A lone tryptophan marks the binding site on this CopG family transcriptional regulator from the Rhizobium/Agrobacterium group. It belongs to a largely helical surface on which hydrophobic side chains lie among many acidic ones. The binder is a nanobody, and all structures and binding outcomes described here are computed predictions rather than measurements.

The target sequence is: MNKRVTIEMPDEMHKLVAEYAAKAGAEPDAYVKEILEQHLEDLHDIAAAEAAMERIRNGERTYTWEEMERELGLED

The starting nanobody is: DVQLVESGGGLVQAGGSLRLSCAASGFTIENRIMYWGRQAPGKGREWVSGIVIINGDTAYAKSVKGRFTISRDNAKNTLYLQMNNLKPEDTALYYCAYGRSYGGGKAYWGQGTQVTVSS

The predicted pose of the binder on its target:
């Protein structure tokens, strides 16, 4: 289920968003959403990695790469 | 297209040093978490080290801690592994890796660079 958020921005910023969205071949709202999504993904990845690496620093065992993938949520 | 290319491997005597490089293309490493892994003959892949590129936070496998140092150069979009005091048991194919966990997770690997440590 989608939620809507409305954001006010200065006219100059709005024009820049439109300009860069067009360069990317995207609608302005889709462009902003993609930027937000990318940022949230980065934060999520960093948080997961920090938690996993802290467990390694506190543990006394060697991790296989597959075990690290599970700790990081990188499953396939 | 994500591509990771490792280099700097070779034959070295025990006690020696090597510096591995991992050149990344198709993404910018700066906001990512990067890793080194290795695979010794007849063994599974082993996690060696990781770094959160943006803040420099690192972790190391117990077997290499104090001997190996992970680092990066964002301007060159390149990850490094400085390996000192090498031992025969460090002999392996070394890979760099990067992964995204959000949205189901995916990992990317290079082809690897061979490190052989003679006694």

Residues are numbered sequentially along each chain, without an antibody numbering scheme. In the starting model, target W65 is surrounded by binder Y35, R45, W47, A97 and W109. CDR2 lies against target I46, E50 and M53, while binder R32 and R100 form salt bridges within the acidic patch of target E41, D42 and D45. Each design is made from the best one so far, called the template, and compared with it.

The CDR2 mutation V52I scores level with the starting template. Isoleucine keeps valine's contacts with target I46, E50 and M53 and also reaches A49, so the extra methyl group seems to fit without adding much. Valine is retained.

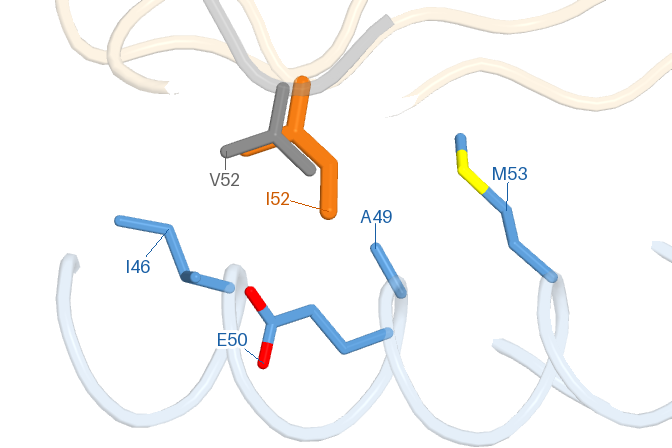
V52I beside target I46, A49, E50 and M53, with the old side chain in gray, the new one in orange and target residues in blue. Here and below, any dashes link polar atoms that lie close in one sampled model; some don't hold up in repeat predictions, and the text doesn't count them.

Together, I33F in CDR1 and A107S in CDR3 are computed to be favorable, and both enter the template. Where isoleucine lay against target D45, I46 and A49, phenylalanine meets A49, M53 and L72, a more uniformly nonpolar setting. Alanine only grazed target E69 and L74, whereas serine hydrogen-bonds to E69. Either mutation could account for the gain.

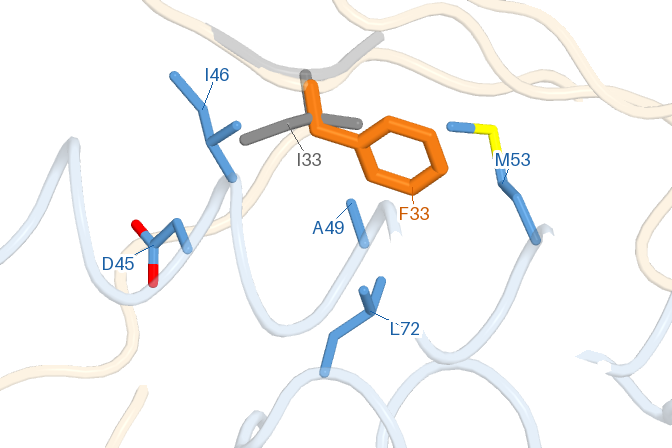
I33F with target D45, I46, A49, M53 and L72.

G99Y in CDR3 scores above the template and is carried forward. Glycine makes little contact, while tyrosine rests on target E69, L72 and G73, probably filling unused space. Nearby, binder R100 and Y102 gain hydrogen bonds to target Q38 and E41, respectively.

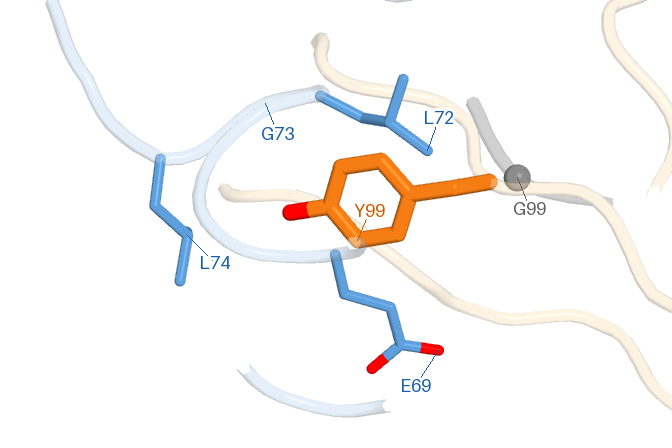
G99Y with target E69, L72, G73 and L74.

In the same loop, S101M is computed to be strongly unfavorable. Serine hydrogen-bonds to target D45 through its hydroxyl, and to E41 and D45 through its backbone. Methionine reaches target H44 and G73 but keeps only the backbone bond to D45, suggesting that packing is a poor substitute for this polar network.

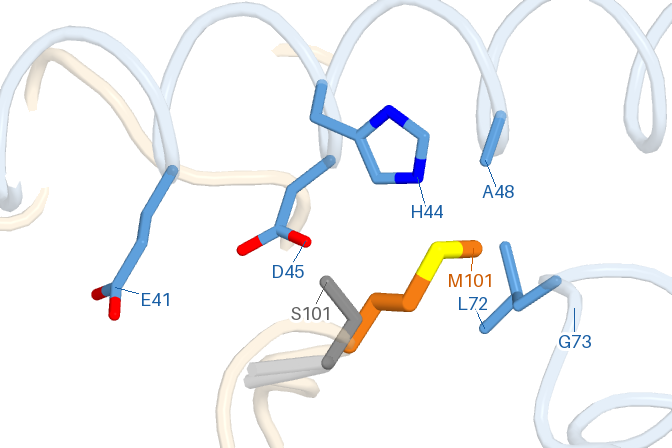
S101M with target E41, H44, D45, A48, L72 and G73.

The design carrying D57T in CDR2 scores far below the template. Aspartate sits close to the like charge of target E50, and threonine exchanges that contact for one with M53. Any relief of repulsion may be outweighed by lost attraction to target R57, which pairs with the aspartate in the starting model, though not steadily in this template.

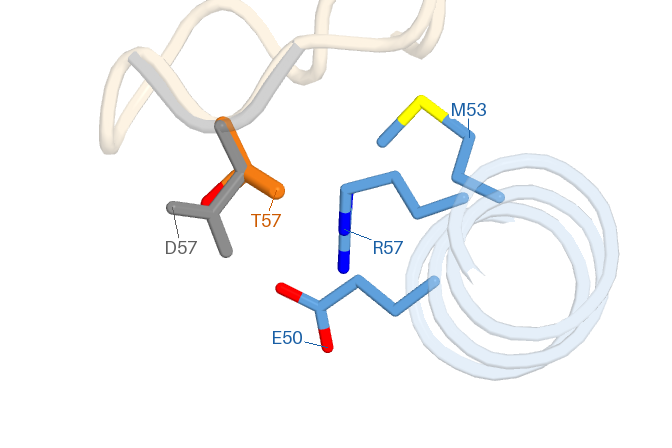
D57T with target E50, M53 and R57.

Combining Y98R and Y102L in CDR3 is computed to be highly unfavorable. Binder Y102 spans target E37, L40, E41 and H44, whereas leucine touches only E41 and loses the backbone hydrogen bond to it. Neither residue at position 98 has a lasting target contact, but arginine could disturb the nanobody itself, so the loss cannot be assigned to one mutation.

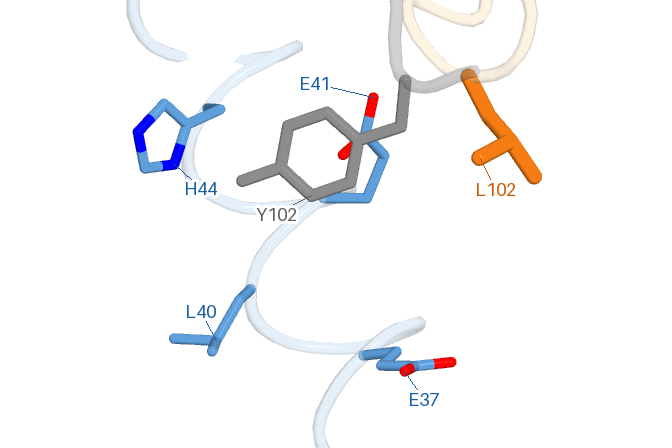
Y102L with target E37, L40, E41 and H44.

V52D scores far below the template. Valine lies against target I46, E50 and M53, but the aspartate design yields no reliable model of the complex. A plausible cause is the cost of burying a carboxylate among nonpolar side chains and next to a glutamate.

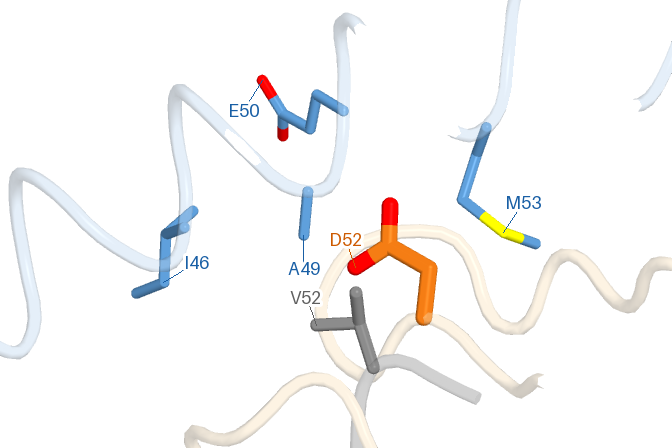
V52D with target I46, A49, E50 and M53.

V52I, now made on the template containing F33, Y99 and S107, is computed to be neutral. It again adds target A49 to its contacts, and the template stays as it is.

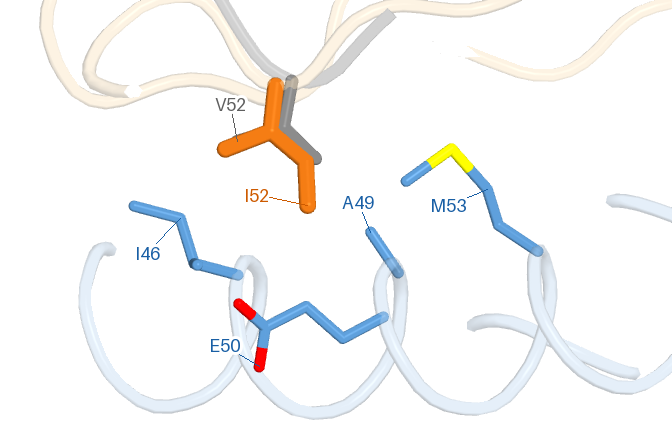
V52I with target I46, A49, E50 and M53.

With Y99V, the design scores far above the template and replaces it. Valine preserves the contacts with target E69 and L72 and gives up G73, while binder G104 gains a backbone-to-backbone hydrogen bond with target E75. A compact hydrophobic side chain may fill the space that glycine left while letting CDR3 settle better than tyrosine does.

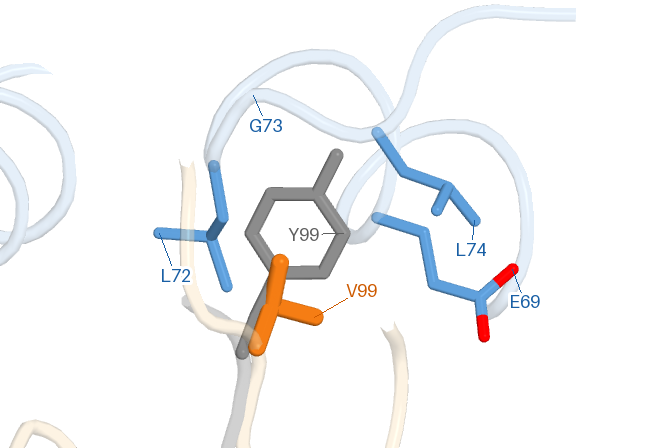
Y99V with target E69, L72, G73 and L74.

The pair D57W and S101T is computed to be strongly unfavorable. Tryptophan still lies on target E50 and M53 but cannot form the salt bridge to R57 that aspartate makes in this template. Threonine keeps both hydrogen bonds to target D45, yet binder residues 101 and 102 lose their backbone bonds to E41. Either loss may contribute.

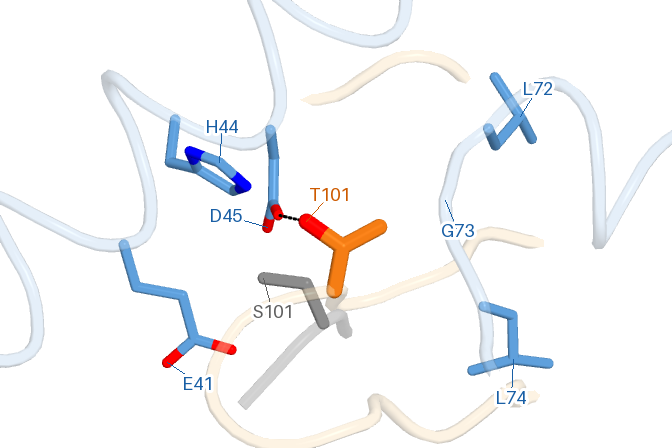
S101T with target E41, H44, D45, L72, G73 and L74.

Introducing Y35K together with V99E gives a design that scores far below the template. Both original residues touch target L72, and the variant cannot be placed on the target with confidence. Charged groups presumably suit this hydrophobic contact poorly, and the glutamate could also be repelled by target E69.

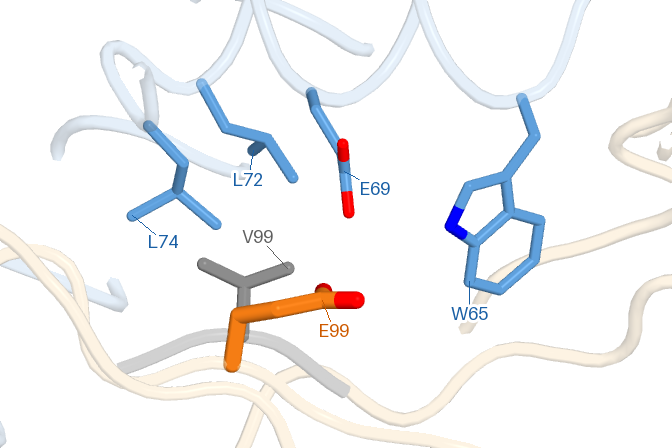
V99E with target W65, E69, L72 and L74.

R100K is computed to be unfavorable. Arginine forms salt bridges with target E41, D42 and D45, while lysine only brushes Q38 and D45. The charge is unchanged, so the difference probably lies in the reach and breadth of the guanidinium group.

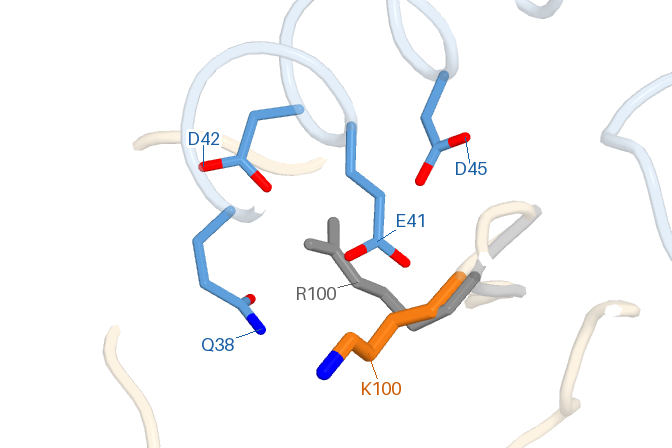
R100K with target Q38, E41, D42 and D45.

In CDR1, N31V scores far below the template. Both side chains rest against target D42, so the local contacts do not explain the size of the drop. A polar residue may better suit this acidic neighbor, or the effect may be indirect, since binder Y35, V99 and R100 each lose a contact.

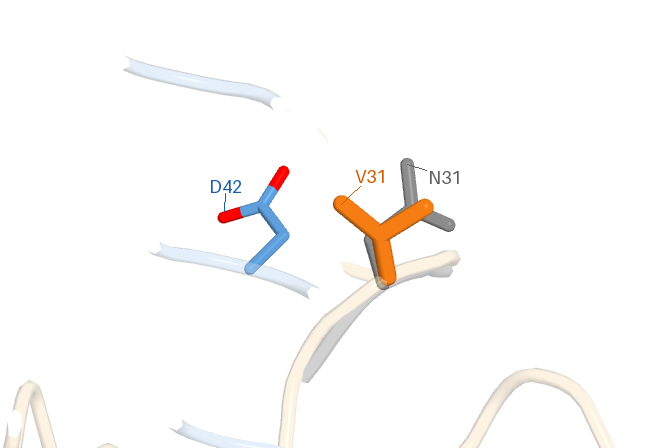
N31V with target D42.

Y35L is computed to be very unfavorable. Tyrosine reaches target L72, whereas leucine meets W65 instead, and binder S101 loses its backbone bond to target E41. Hydrophobicity alone appears insufficient here, and the longer aromatic side chain may help to position CDR3.

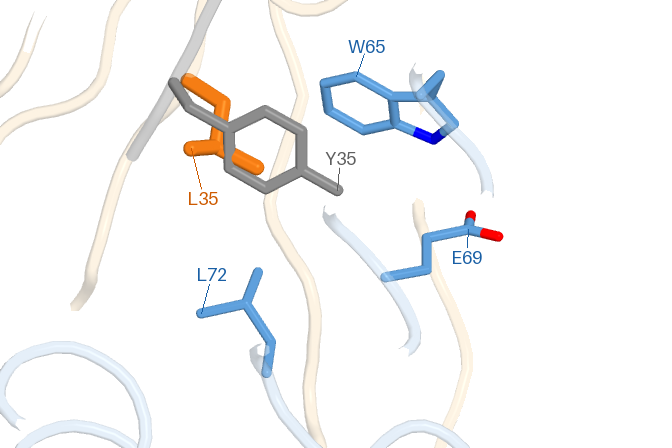
Y35L with target W65, E69 and L72.

A design with both V52I and S101V scores far below the template. Isoleucine adds its contact with target A49. Valine at 101 touches target H44, D45, A48 and L72 but lacks the side-chain hydrogen bond to D45 and the backbone bond to E41. Because V52I alone is neutral on earlier templates, S101V is the likelier cause.

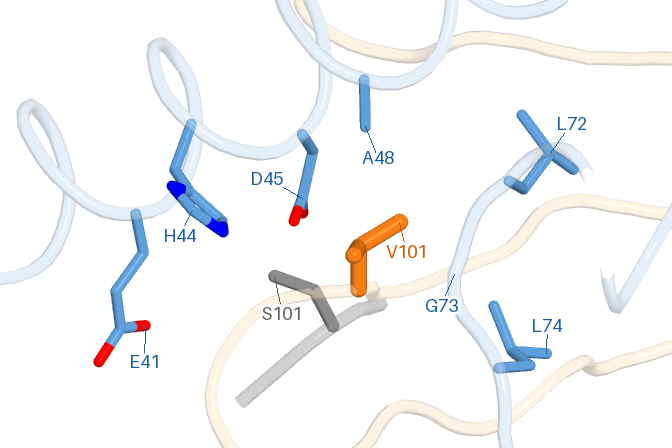
S101V with target E41, H44, D45, A48 and L72.

R32K scores about the same as the template and is not adopted. Lysine maintains the salt bridge with target D42, so either cation seems adequate. Binder R100 loses its bridges to target D42 and D45 in this model without evident cost, which cautions against treating each one as essential.

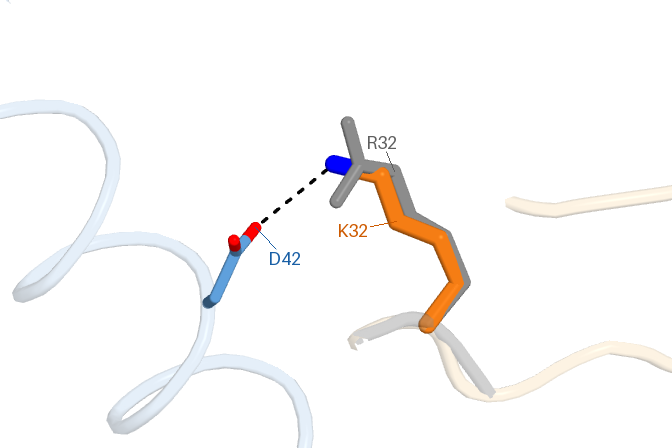
R32K with target D42.

On the current template, V52I alone is computed to be neutral, and valine stays. Contact with target A49 and M53 is gained, while binder N55 loses its hydrogen bond to target E50. This result strengthens the case that S101V drives the loss in the paired design.

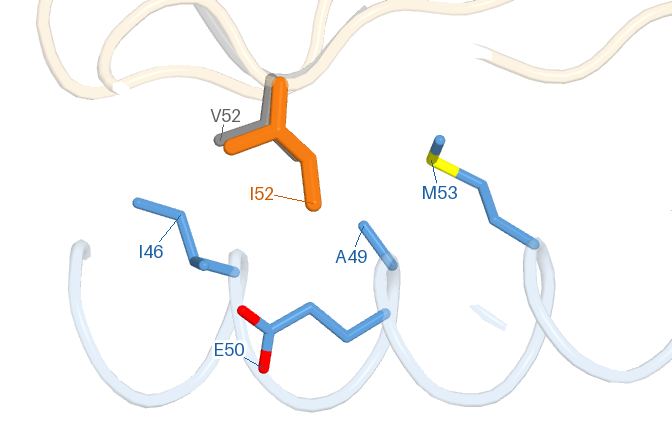
V52I with target I46, A49, E50 and M53.

The CDR3 mutation G105Y scores far below the template. Tyrosine lies against target G73 and L74, which glycine scarcely reaches, but binder N31, V99 and R100 lose packing against target D42, E69 and E41, respectively. Glycine may permit a loop conformation that a bulky residue disrupts.

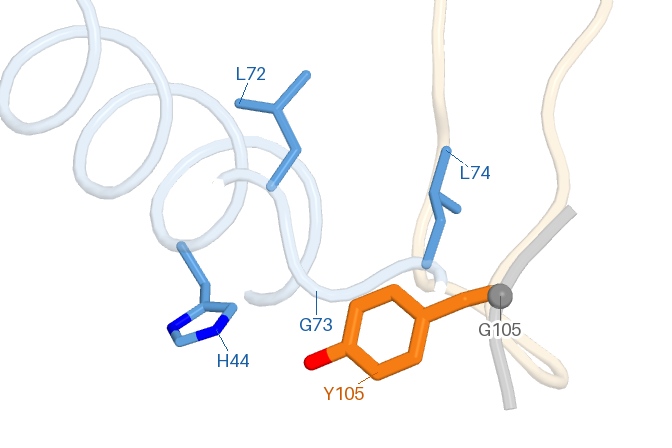
G105Y with target H44, L72, G73 and L74.

The best design overall is the template produced by Y99V. It differs from the start by I33F, G99V and A107S, scores far above it, and has a confidently predicted interface.

Its sequence is: DVQLVESGGGLVQAGGSLRLSCAASGFTIENRFMYWGRQAPGKGREWVSGIVIINGDTAYAKSVKGRFTISRDNAKNTLYLQMNNLKPEDTALYYCAYVRSYGGGKSYWGQGTQVTVSS

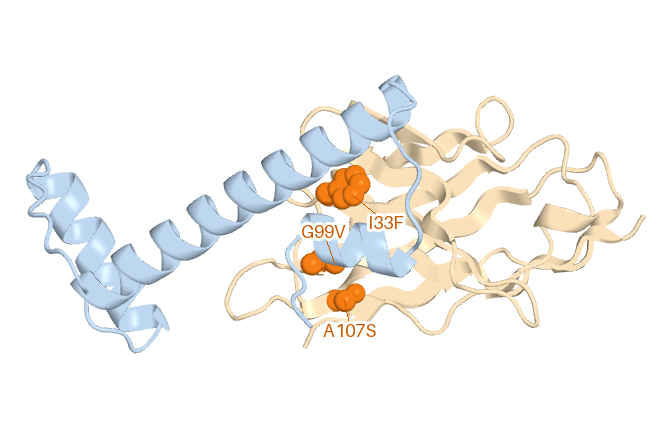
The whole final complex, with the target in pale blue, the binder in pale orange and the side chains that differ from the start as orange spheres.

Against this target, the predictions favor a binder that covers the hydrophobic surface with closely fitted side chains. Binder R45, Y95, A97 and W109 enclose target W65, and binder W47 covers target I56 and M68. Around target L72, the preferred binder has aromatic residues at 33 and 35 and a compact valine at 99, with S107 bonding to nearby target E69, although F33 and S107 are supported only as a pair. Binder position 52 is served equally by valine or isoleucine.

Along the charged parts of the target, the predictions favor specific polar partners. Facing target E41, D42 and D45, these are asparagine at 31, either cation at 32, arginine at 100 and serine at 101, probably with tyrosine at 102. Aspartate at binder position 57 is preferred opposite target R57. The predictions disfavor charges at the hydrophobic contacts, nonpolar replacements for binder N31 or S101, and bulk at G105, even where the new side chain touches more of the target.